The target is a YdhG-like domain-containing protein from Bacillota, and the sequence shown may be only one domain of it.

Target: MEKRKWESVQEYLDAADEKEKPYLEKMRALIREELPDAEECISYNMPAYRRKKVLVYFAAGKNHLGFYPTPGPIEHYAEDLKEYHTSKGSVQFPYAKPLPEELIRKMIRYRAEEEK

The binder is a nanobody, numbered sequentially along the chain shown.

Starting binder: QVQLQESGGGLVMTGGSLRLSCAVSGRTFSVVLMAWFRQAPGKEREFVSGMDLSGGSTYSADSVKDRFTISRDKTKNTVYLQMNSLKPEDTAVYYCAASNMGFLDEFLYDEDDAYWGQGTQVTVSS

Every structure and every outcome below is a computer prediction judged at the binding interface, not a measurement.

The first variant carries Ser30Glu + Tyr115Asp. Ser30 sits in CDR1 and Tyr115 near the end of CDR3. The parent, here the starting binder, has no predicted pose reliable enough to say what either residue touches. Tell me whether Ser30Glu + Tyr115Asp leaves the binder binding the target better or worse than the parent, by prediction.

Result: Worse, as predicted. The variant has no trustworthy pose either, so no contacts explain the drop. Both mutations add negative charge, but the pair cannot show which one matters. The parent stays.

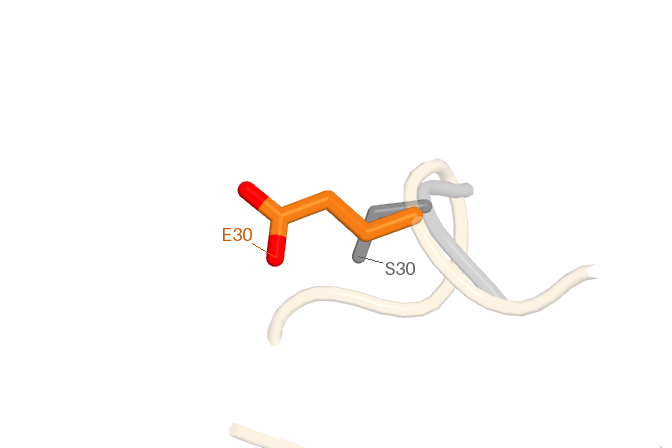
Ser30Glu, with the old binder laid onto the new pose, old side chain gray and new one orange; no target residue, which would be blue, is close enough to be drawn. These views use one predicted model apiece and draw its polar contacts as dashes; some don't hold up in repeat predictions, and the text doesn't count them.

Glu106Trp swaps an acid in the middle of CDR3 for a large aromatic. The parent is still the starting binder, so what Glu106 touches remains unknown. Rate Glu106Trp as a modification to the binder's predicted binding.

Result: Harmful, most likely, by prediction. The pose is again too uncertain to read. Tryptophan is bulkier than glutamate and lacks its negative charge, and either difference could matter. The parent stays.

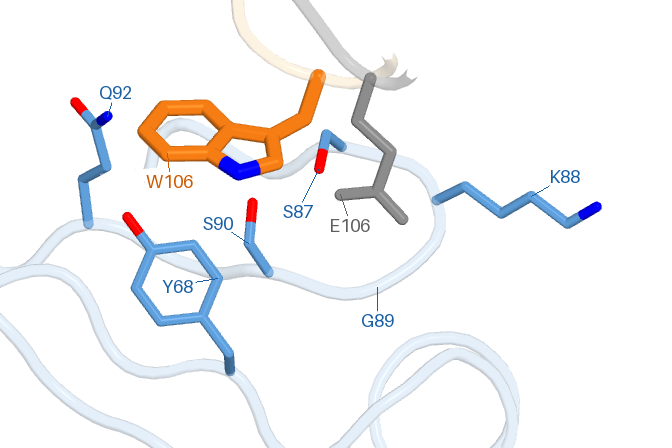
Glu106Trp, with target residues Tyr68, Ser87, Lys88, Gly89, Ser90 and Gln92.

Ala114Ile enlarges a small hydrophobic residue late in CDR3. The parent offers no dependable contacts for Ala114. Would you kindly tell me whether the Ala114Ile variant is a gain or a loss for predicted binding, in your view?

Result: Seemingly a loss, by prediction. No reliable contacts appear in the variant, so the cause stays open. The parent is unchanged.

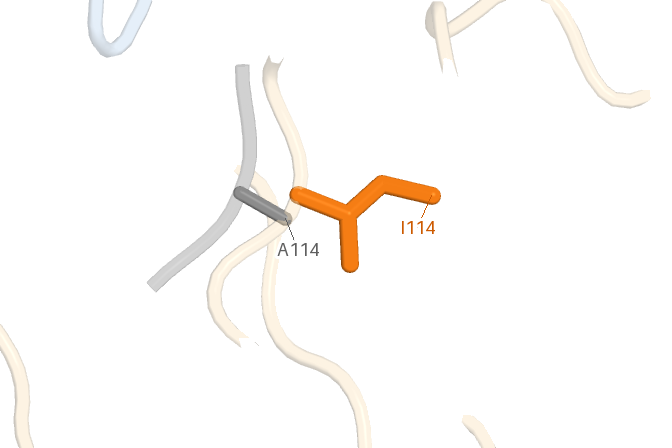
Ala114Ile; no target residue is close enough to be drawn.

Asp112Asn keeps the side chain's size nearly constant but removes its negative charge. Asp112 lies in the later part of CDR3, and its contacts in the parent cannot be read. Pick the right word for the Asp112Asn variant's predicted binding: stronger or weaker?

Result: Stronger, and by a large margin, as predicted. A confident pose now appears, in which Asn112 rests against the target's His85 and hydrogen-bonds to its Gln92. A likely reason is that a neutral side chain suits this spot better than a charged one. This variant becomes the parent.

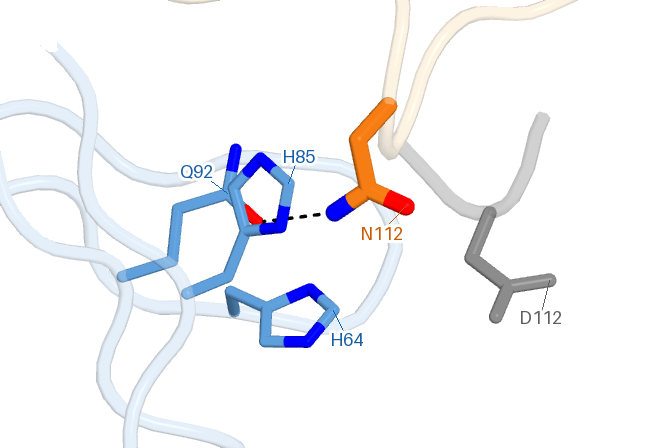
Asp112Asn, with the old binder laid onto the new pose and target residues His64, His85 and Gln92.

Gly102Arg + Asp110Glu changes two CDR3 positions. In the parent, Gly102 uses its backbone to hydrogen-bond to the target's Tyr68, while Asp110 contacts His85 and hydrogen-bonds to it. The first mutation adds a long, positively charged side chain; the second lengthens an acid. True or false: compared with the parent, Gly102Arg + Asp110Glu changes predicted binding to the target very little.

Result: False; predicted binding deteriorates greatly. The pose is no longer dependable at either position. Arginine may be too large beside Tyr68, but the pair does not separate its effect from that of the longer acid. The parent stays.

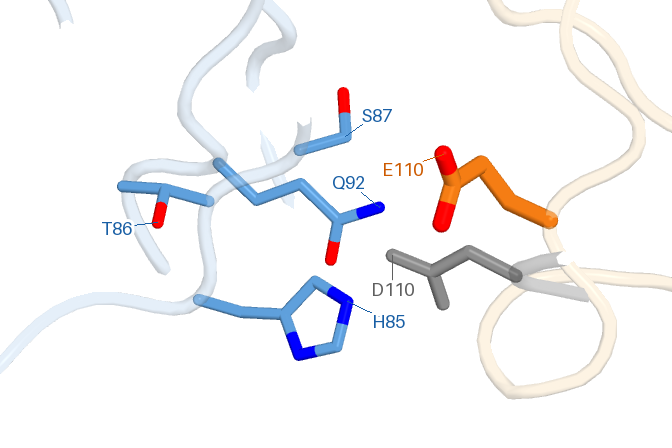
Asp110Glu, with the variant laid onto the earlier design's pose and target residues His85, Thr86, Ser87 and Gln92.

Ser54Thr + Asn100Gly joins a CDR2 mutation to a CDR3 one. In the parent, Ser54 lies against the target's Tyr44, and Asn100 has only light contact with Ala59, Ala60 and Gly61. Threonine adds a methyl group; glycine removes a whole side chain. Tell me whether Ser54Thr + Asn100Gly leaves the binder binding the target better or worse than the parent, by prediction.

Result: Much worse, as predicted. Neither new residue has contacts that can be trusted. The loss belongs to the pair, since nothing here separates the two. The parent stays.

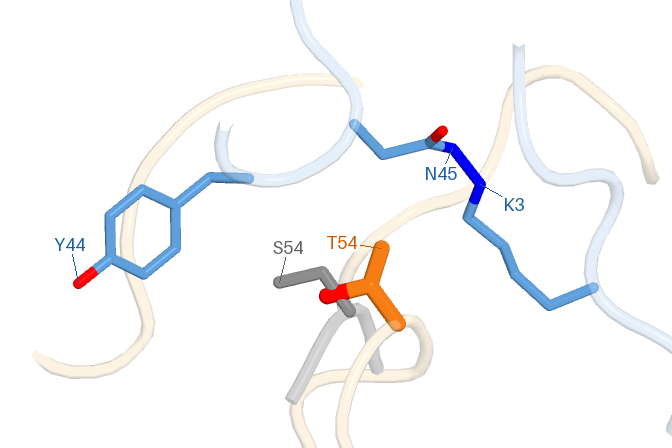
Ser54Thr, with target residues Lys3, Tyr44 and Asn45.

Ser54Leu tests the CDR2 position alone, replacing a small polar residue with a larger hydrophobic one. In the parent, Ser54 again sits against Tyr44 of the target. Rate Ser54Leu as a modification to the binder's predicted binding.

Result: Harmful, most likely, and strongly so by prediction. The contact with Tyr44 can no longer be relied on. Leucine's extra bulk may not fit where serine did. The parent stays.

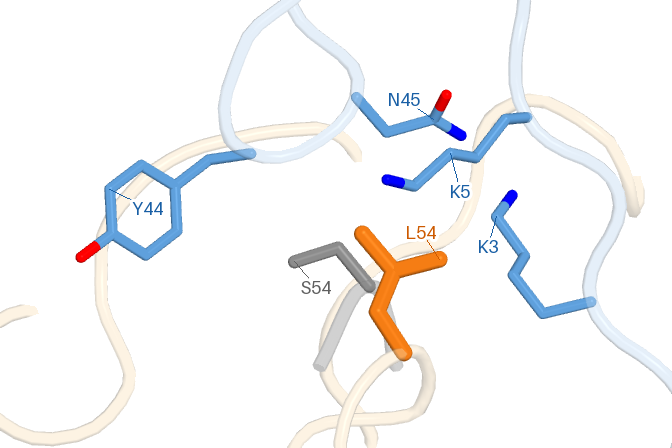
Ser54Leu, with target residues Lys3, Lys5, Tyr44 and Asn45.

Gly55Asp puts a charged side chain next door in CDR2, where the parent has none. Gly55 makes no lasting contact with the target. Would you kindly tell me whether the Gly55Asp variant is a gain or a loss for predicted binding, in your view?

Result: Seemingly a loss, and a large one, by prediction. The variant's pose is unreliable, and the old contacts do not explain the result, because Gly55 had none to lose. The parent stays.

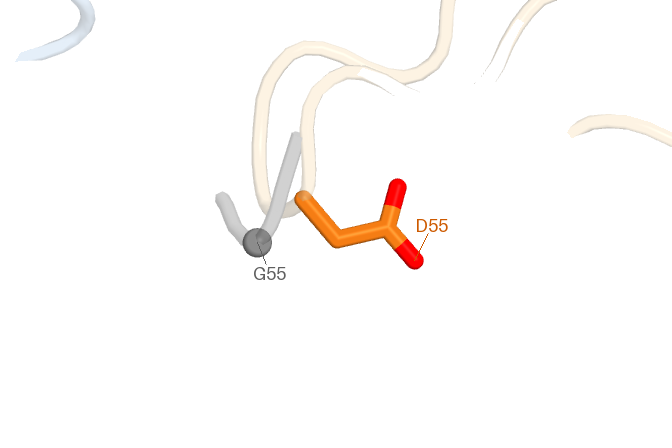
Gly55Asp; no target residue is close enough to be drawn.

Glu106Val returns to the middle of CDR3, now with a pose to consult. In the parent, Glu106 hydrogen-bonds to Ser87 and Ser90 of the target and to the backbone of Gly89. Valine is shorter, uncharged and unable to hydrogen-bond through its side chain. Pick the right word for the Glu106Val variant's predicted binding: stronger or weaker?

Result: Weaker, by a wide margin, as predicted. No dependable pose remains. The likely reason is the loss of the acid's hydrogen bonds to this polar stretch. The parent stays.

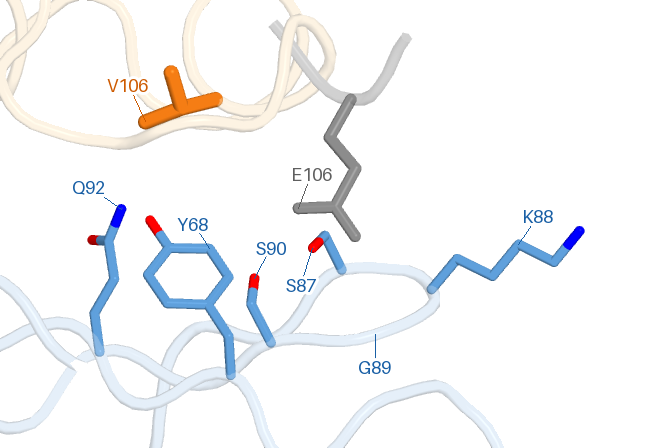
Glu106Val, with the variant laid onto the earlier design's pose and target residues Tyr68, Ser87, Lys88, Gly89, Ser90 and Gln92.

Asn112Phe trades a polar side chain for an aromatic one. In the parent, Asn112 rests against His85 and hydrogen-bonds to Gln92. True or false: compared with the parent, Asn112Phe changes predicted binding to the target very little.

Result: False; predicted binding improves. Phe112 gives up the hydrogen bond but now contacts His64, His85 and Gln92. Its larger aromatic surface probably compensates, and it is neutral, as asparagine is. This variant becomes the parent.

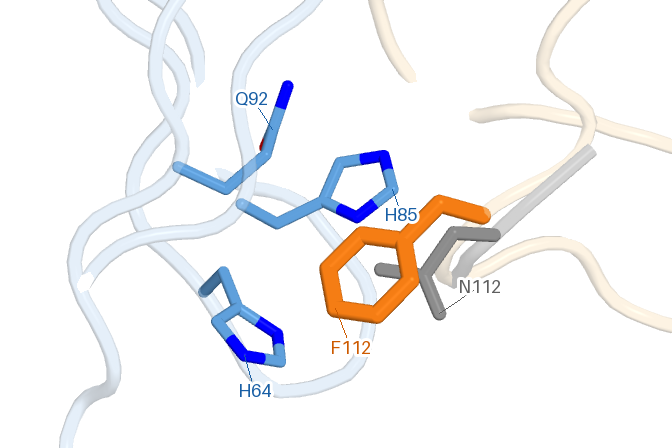
Asn112Phe, with target residues His64, His85 and Gln92.

Phe103Leu replaces an aromatic ring in CDR3 with a smaller hydrophobic side chain. In the parent, Phe103 is surrounded by the target's Tyr44, Met46, Tyr57 and Tyr68. Tell me whether Phe103Leu leaves the binder binding the target better or worse than the parent, by prediction.

Result: Much worse, as predicted. The variant yields no pose worth reading. Leucine is still hydrophobic, so the missing ring and its size are the likely cause. The parent stays.

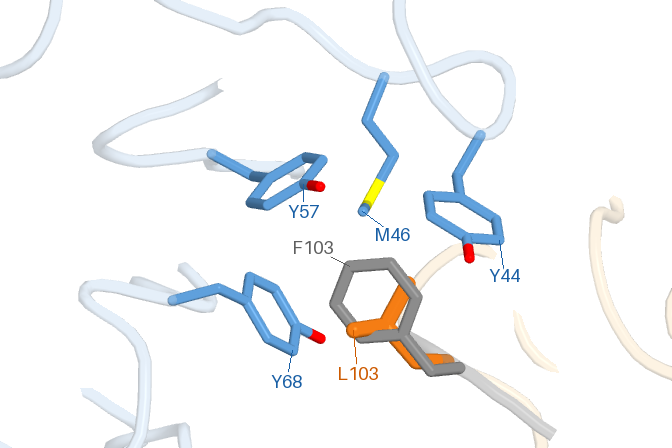
Phe103Leu, with target residues Tyr44, Met46, Tyr57 and Tyr68.

Ser99Arg + Phe112Asn adds a long positive side chain at the start of CDR3 and restores asparagine at 112. In the parent, Ser99 has no lasting target contact, while Phe112 touches His64, His85 and Gln92. Rate Ser99Arg + Phe112Asn as a modification to the binder's predicted binding.

Result: Beneficial, most likely, by prediction. Arg99 only grazes Tyr68 and Gln92; Asn112 contacts His85 and Gln92 and hydrogen-bonds to Gln92. Elsewhere, Glu106 gains contact with Tyr68 and a hydrogen bond to it, while Asp113 picks up Gly61 but loses its contact with Asn63 and its hydrogen bond to the backbone of His64. Since Asn112 alone ranked below Phe112, the arginine probably helps, though its own contacts are slight. This variant becomes the parent.

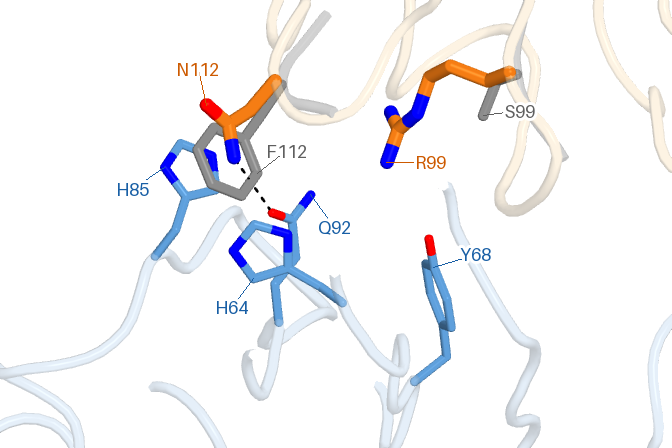
Ser99Arg + Phe112Asn, with target residues His64, Tyr68, His85 and Gln92.

Ser30Glu now stands alone in CDR1. In the parent, Ser30 makes slight contact with the target's Lys3. Would you kindly tell me whether the Ser30Glu variant is a gain or a loss for predicted binding, in your view?

Result: Seemingly a loss, and a large one, by prediction. An acid near a lysine might look attractive, yet no reliable pose shows the two pairing. The contacts do not explain why it fails. The parent stays.

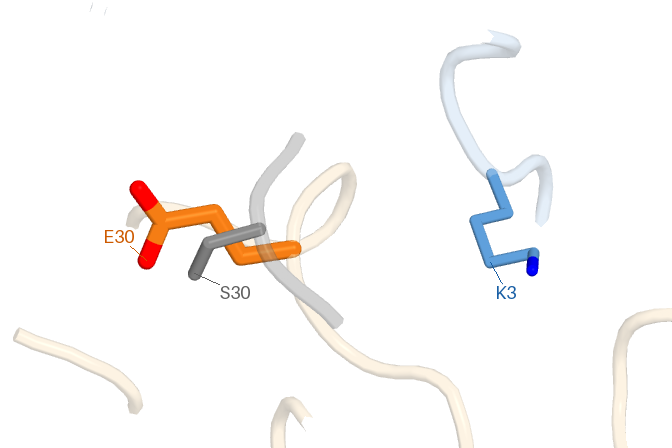
Ser30Glu, with target residue Lys3.

Gly102Ala adds a single methyl group in CDR3. In the parent, Gly102 lightly touches Met46 and Tyr68 of the target. Pick the right word for the Gly102Ala variant's predicted binding: stronger or weaker?

Result: Weaker, and far so, as predicted. The pose is lost to confident reading. Possibly there is little room here for any side chain. The parent stays.

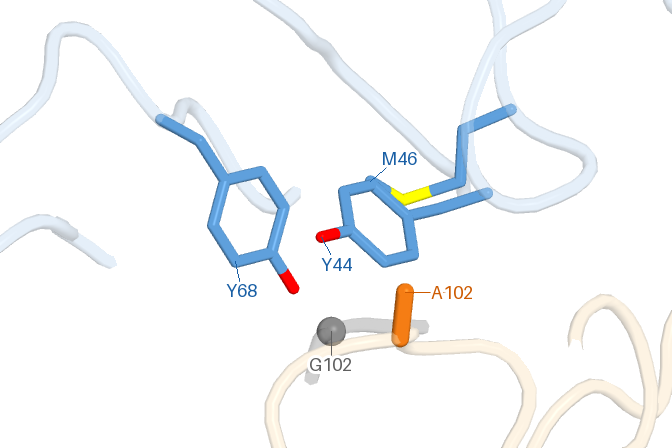
Gly102Ala, with target residues Tyr44, Met46 and Tyr68.

Asp110His replaces an acid in CDR3 with an aromatic ring that can carry positive charge. In the parent, Asp110 hydrogen-bonds to His85 and also contacts Ser87. True or false: compared with the parent, Asp110His changes predicted binding to the target very little.

Result: False; predicted binding deteriorates greatly. No trustworthy contacts remain. The likely reason is the loss of the acidic group facing His85. The parent stays.

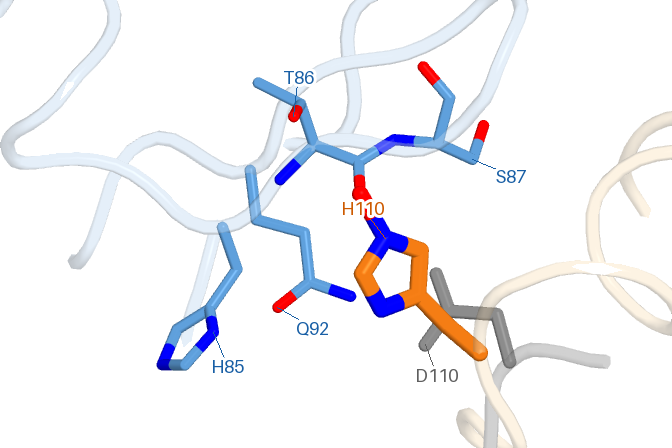
Asp110His, with target residues His85, Thr86, Ser87 and Gln92.

Glu106Leu + Tyr115Asp changes two CDR3 positions. In the parent, Glu106 hydrogen-bonds to Tyr68 and Ser90 and lies against Tyr68, while Tyr115 contacts the target's Lys62. Tell me whether Glu106Leu + Tyr115Asp leaves the binder binding the target better or worse than the parent, by prediction.

Result: Much worse, as predicted. Neither position has a dependable pose. Leucine cannot replace the acid's hydrogen bonds, which may contribute, but the share due to Tyr115Asp is unknown. The parent stays.

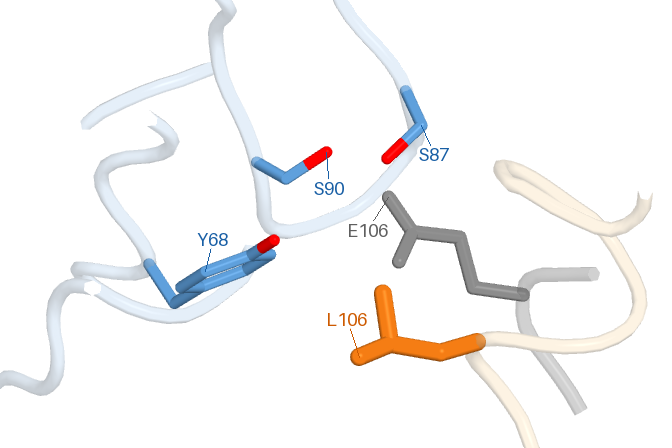
Glu106Leu, with target residues Tyr68, Ser87 and Ser90.

Asp110Glu, now alone, keeps the negative charge and adds one carbon of length. In the parent, Asp110 hydrogen-bonds to His85 and touches both His85 and Ser87. Rate Asp110Glu as a modification to the binder's predicted binding.

Result: Harmful, most likely, and strongly so by prediction. This time the contacts can be read: Glu110 still touches His85, but its hydrogen bond goes to Gln92 and the Ser87 contact is gone. Met101 gains contact with Ala60, without rescuing the variant. The longer acid probably cannot keep the shorter one's arrangement. The parent stays.

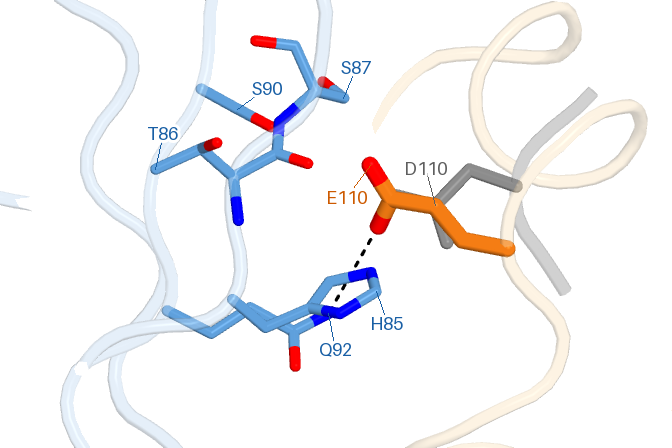
Asp110Glu, with target residues His85, Thr86, Ser87, Ser90 and Gln92.

Asp113Thr replaces an acid late in CDR3 with a neutral polar residue. In the parent, Asp113 touches Gly61, Lys62 and His64, and hydrogen-bonds to His64 and to the backbone of Lys62 and Asn63. Would you kindly tell me whether the Asp113Thr variant is a gain or a loss for predicted binding, in your view?

Result: Seemingly a loss, and a large one, by prediction. The new pose is not reliable. Losing the negative charge beside Lys62 and His64 is a likely reason. The parent stays.

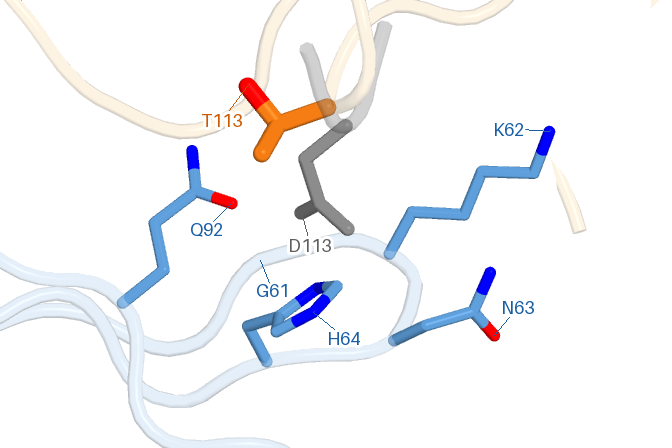
Asp113Thr, with the variant laid onto the earlier design's pose and target residues Gly61, Lys62, Asn63, His64 and Gln92.

The best design overall is the Ser99Arg + Phe112Asn variant. It differs from the starting binder by Ser99Arg and Asp112Asn, and it is predicted to be far better.

Final binder: QVQLQESGGGLVMTGGSLRLSCAVSGRTFSVVLMAWFRQAPGKEREFVSGMDLSGGSTYSADSVKDRFTISRDKTKNTVYLQMNSLKPEDTAVYYCAARNMGFLDEFLYDENDAYWGQGTQVTVSS

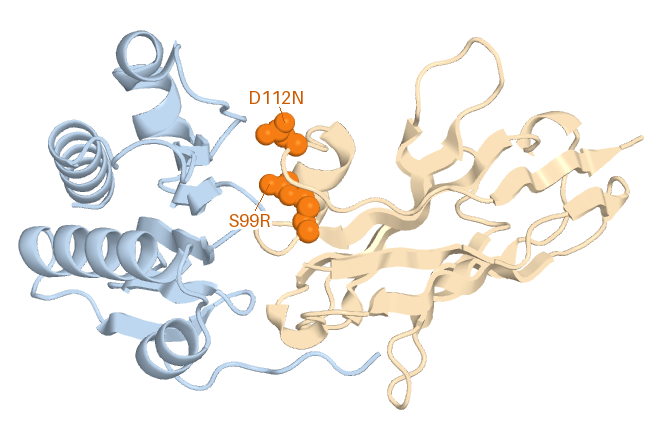
The whole final complex, with the target pale blue, the binder pale orange and the side chains that differ from the start as orange spheres.

What does this target want from a binder? In the predictions, CDR3 carries most of the interface. Position 103 favors phenylalanine, whose ring sits among Tyr44, Met46, Tyr57 and Tyr68; leucine falls short. Position 106 favors glutamate, which hydrogen-bonds to Tyr68 and Ser90; tryptophan, valine and, in a pair, leucine all rank lower. Position 110 favors aspartate facing His85 and Ser87, and neither histidine nor the longer glutamate replaces it. Position 113 favors aspartate near Lys62 and His64, where threonine fails.

Acids are not welcome everywhere, though. Position 112 favors a neutral side chain: asparagine and phenylalanine both outrank aspartate. Arginine at 99 probably helps, but it was tried only together with a change at 112. Glycine at 102 is best left alone, since even alanine is predicted to cost a great deal.

The other loops call for caution. Ser30Glu, Ser54Leu and Gly55Asp each rank far lower alone, so the predictions favor keeping these small residues, even where contacts give no clear reason. Tyr115 touches Lys62, but its replacement was tried only in pairs, so its importance is unsettled.

The final model also shows contacts that no mutation tested. Arg27 forms salt bridges with the target's Asp17 and Glu20, Phe29 lies against Trp6, and Val24, Val31, Leu53 and Arg72 gather around Met1. These seem worth preserving: positive charge toward the acidic pair, and mostly hydrophobic surface toward the start of the target chain.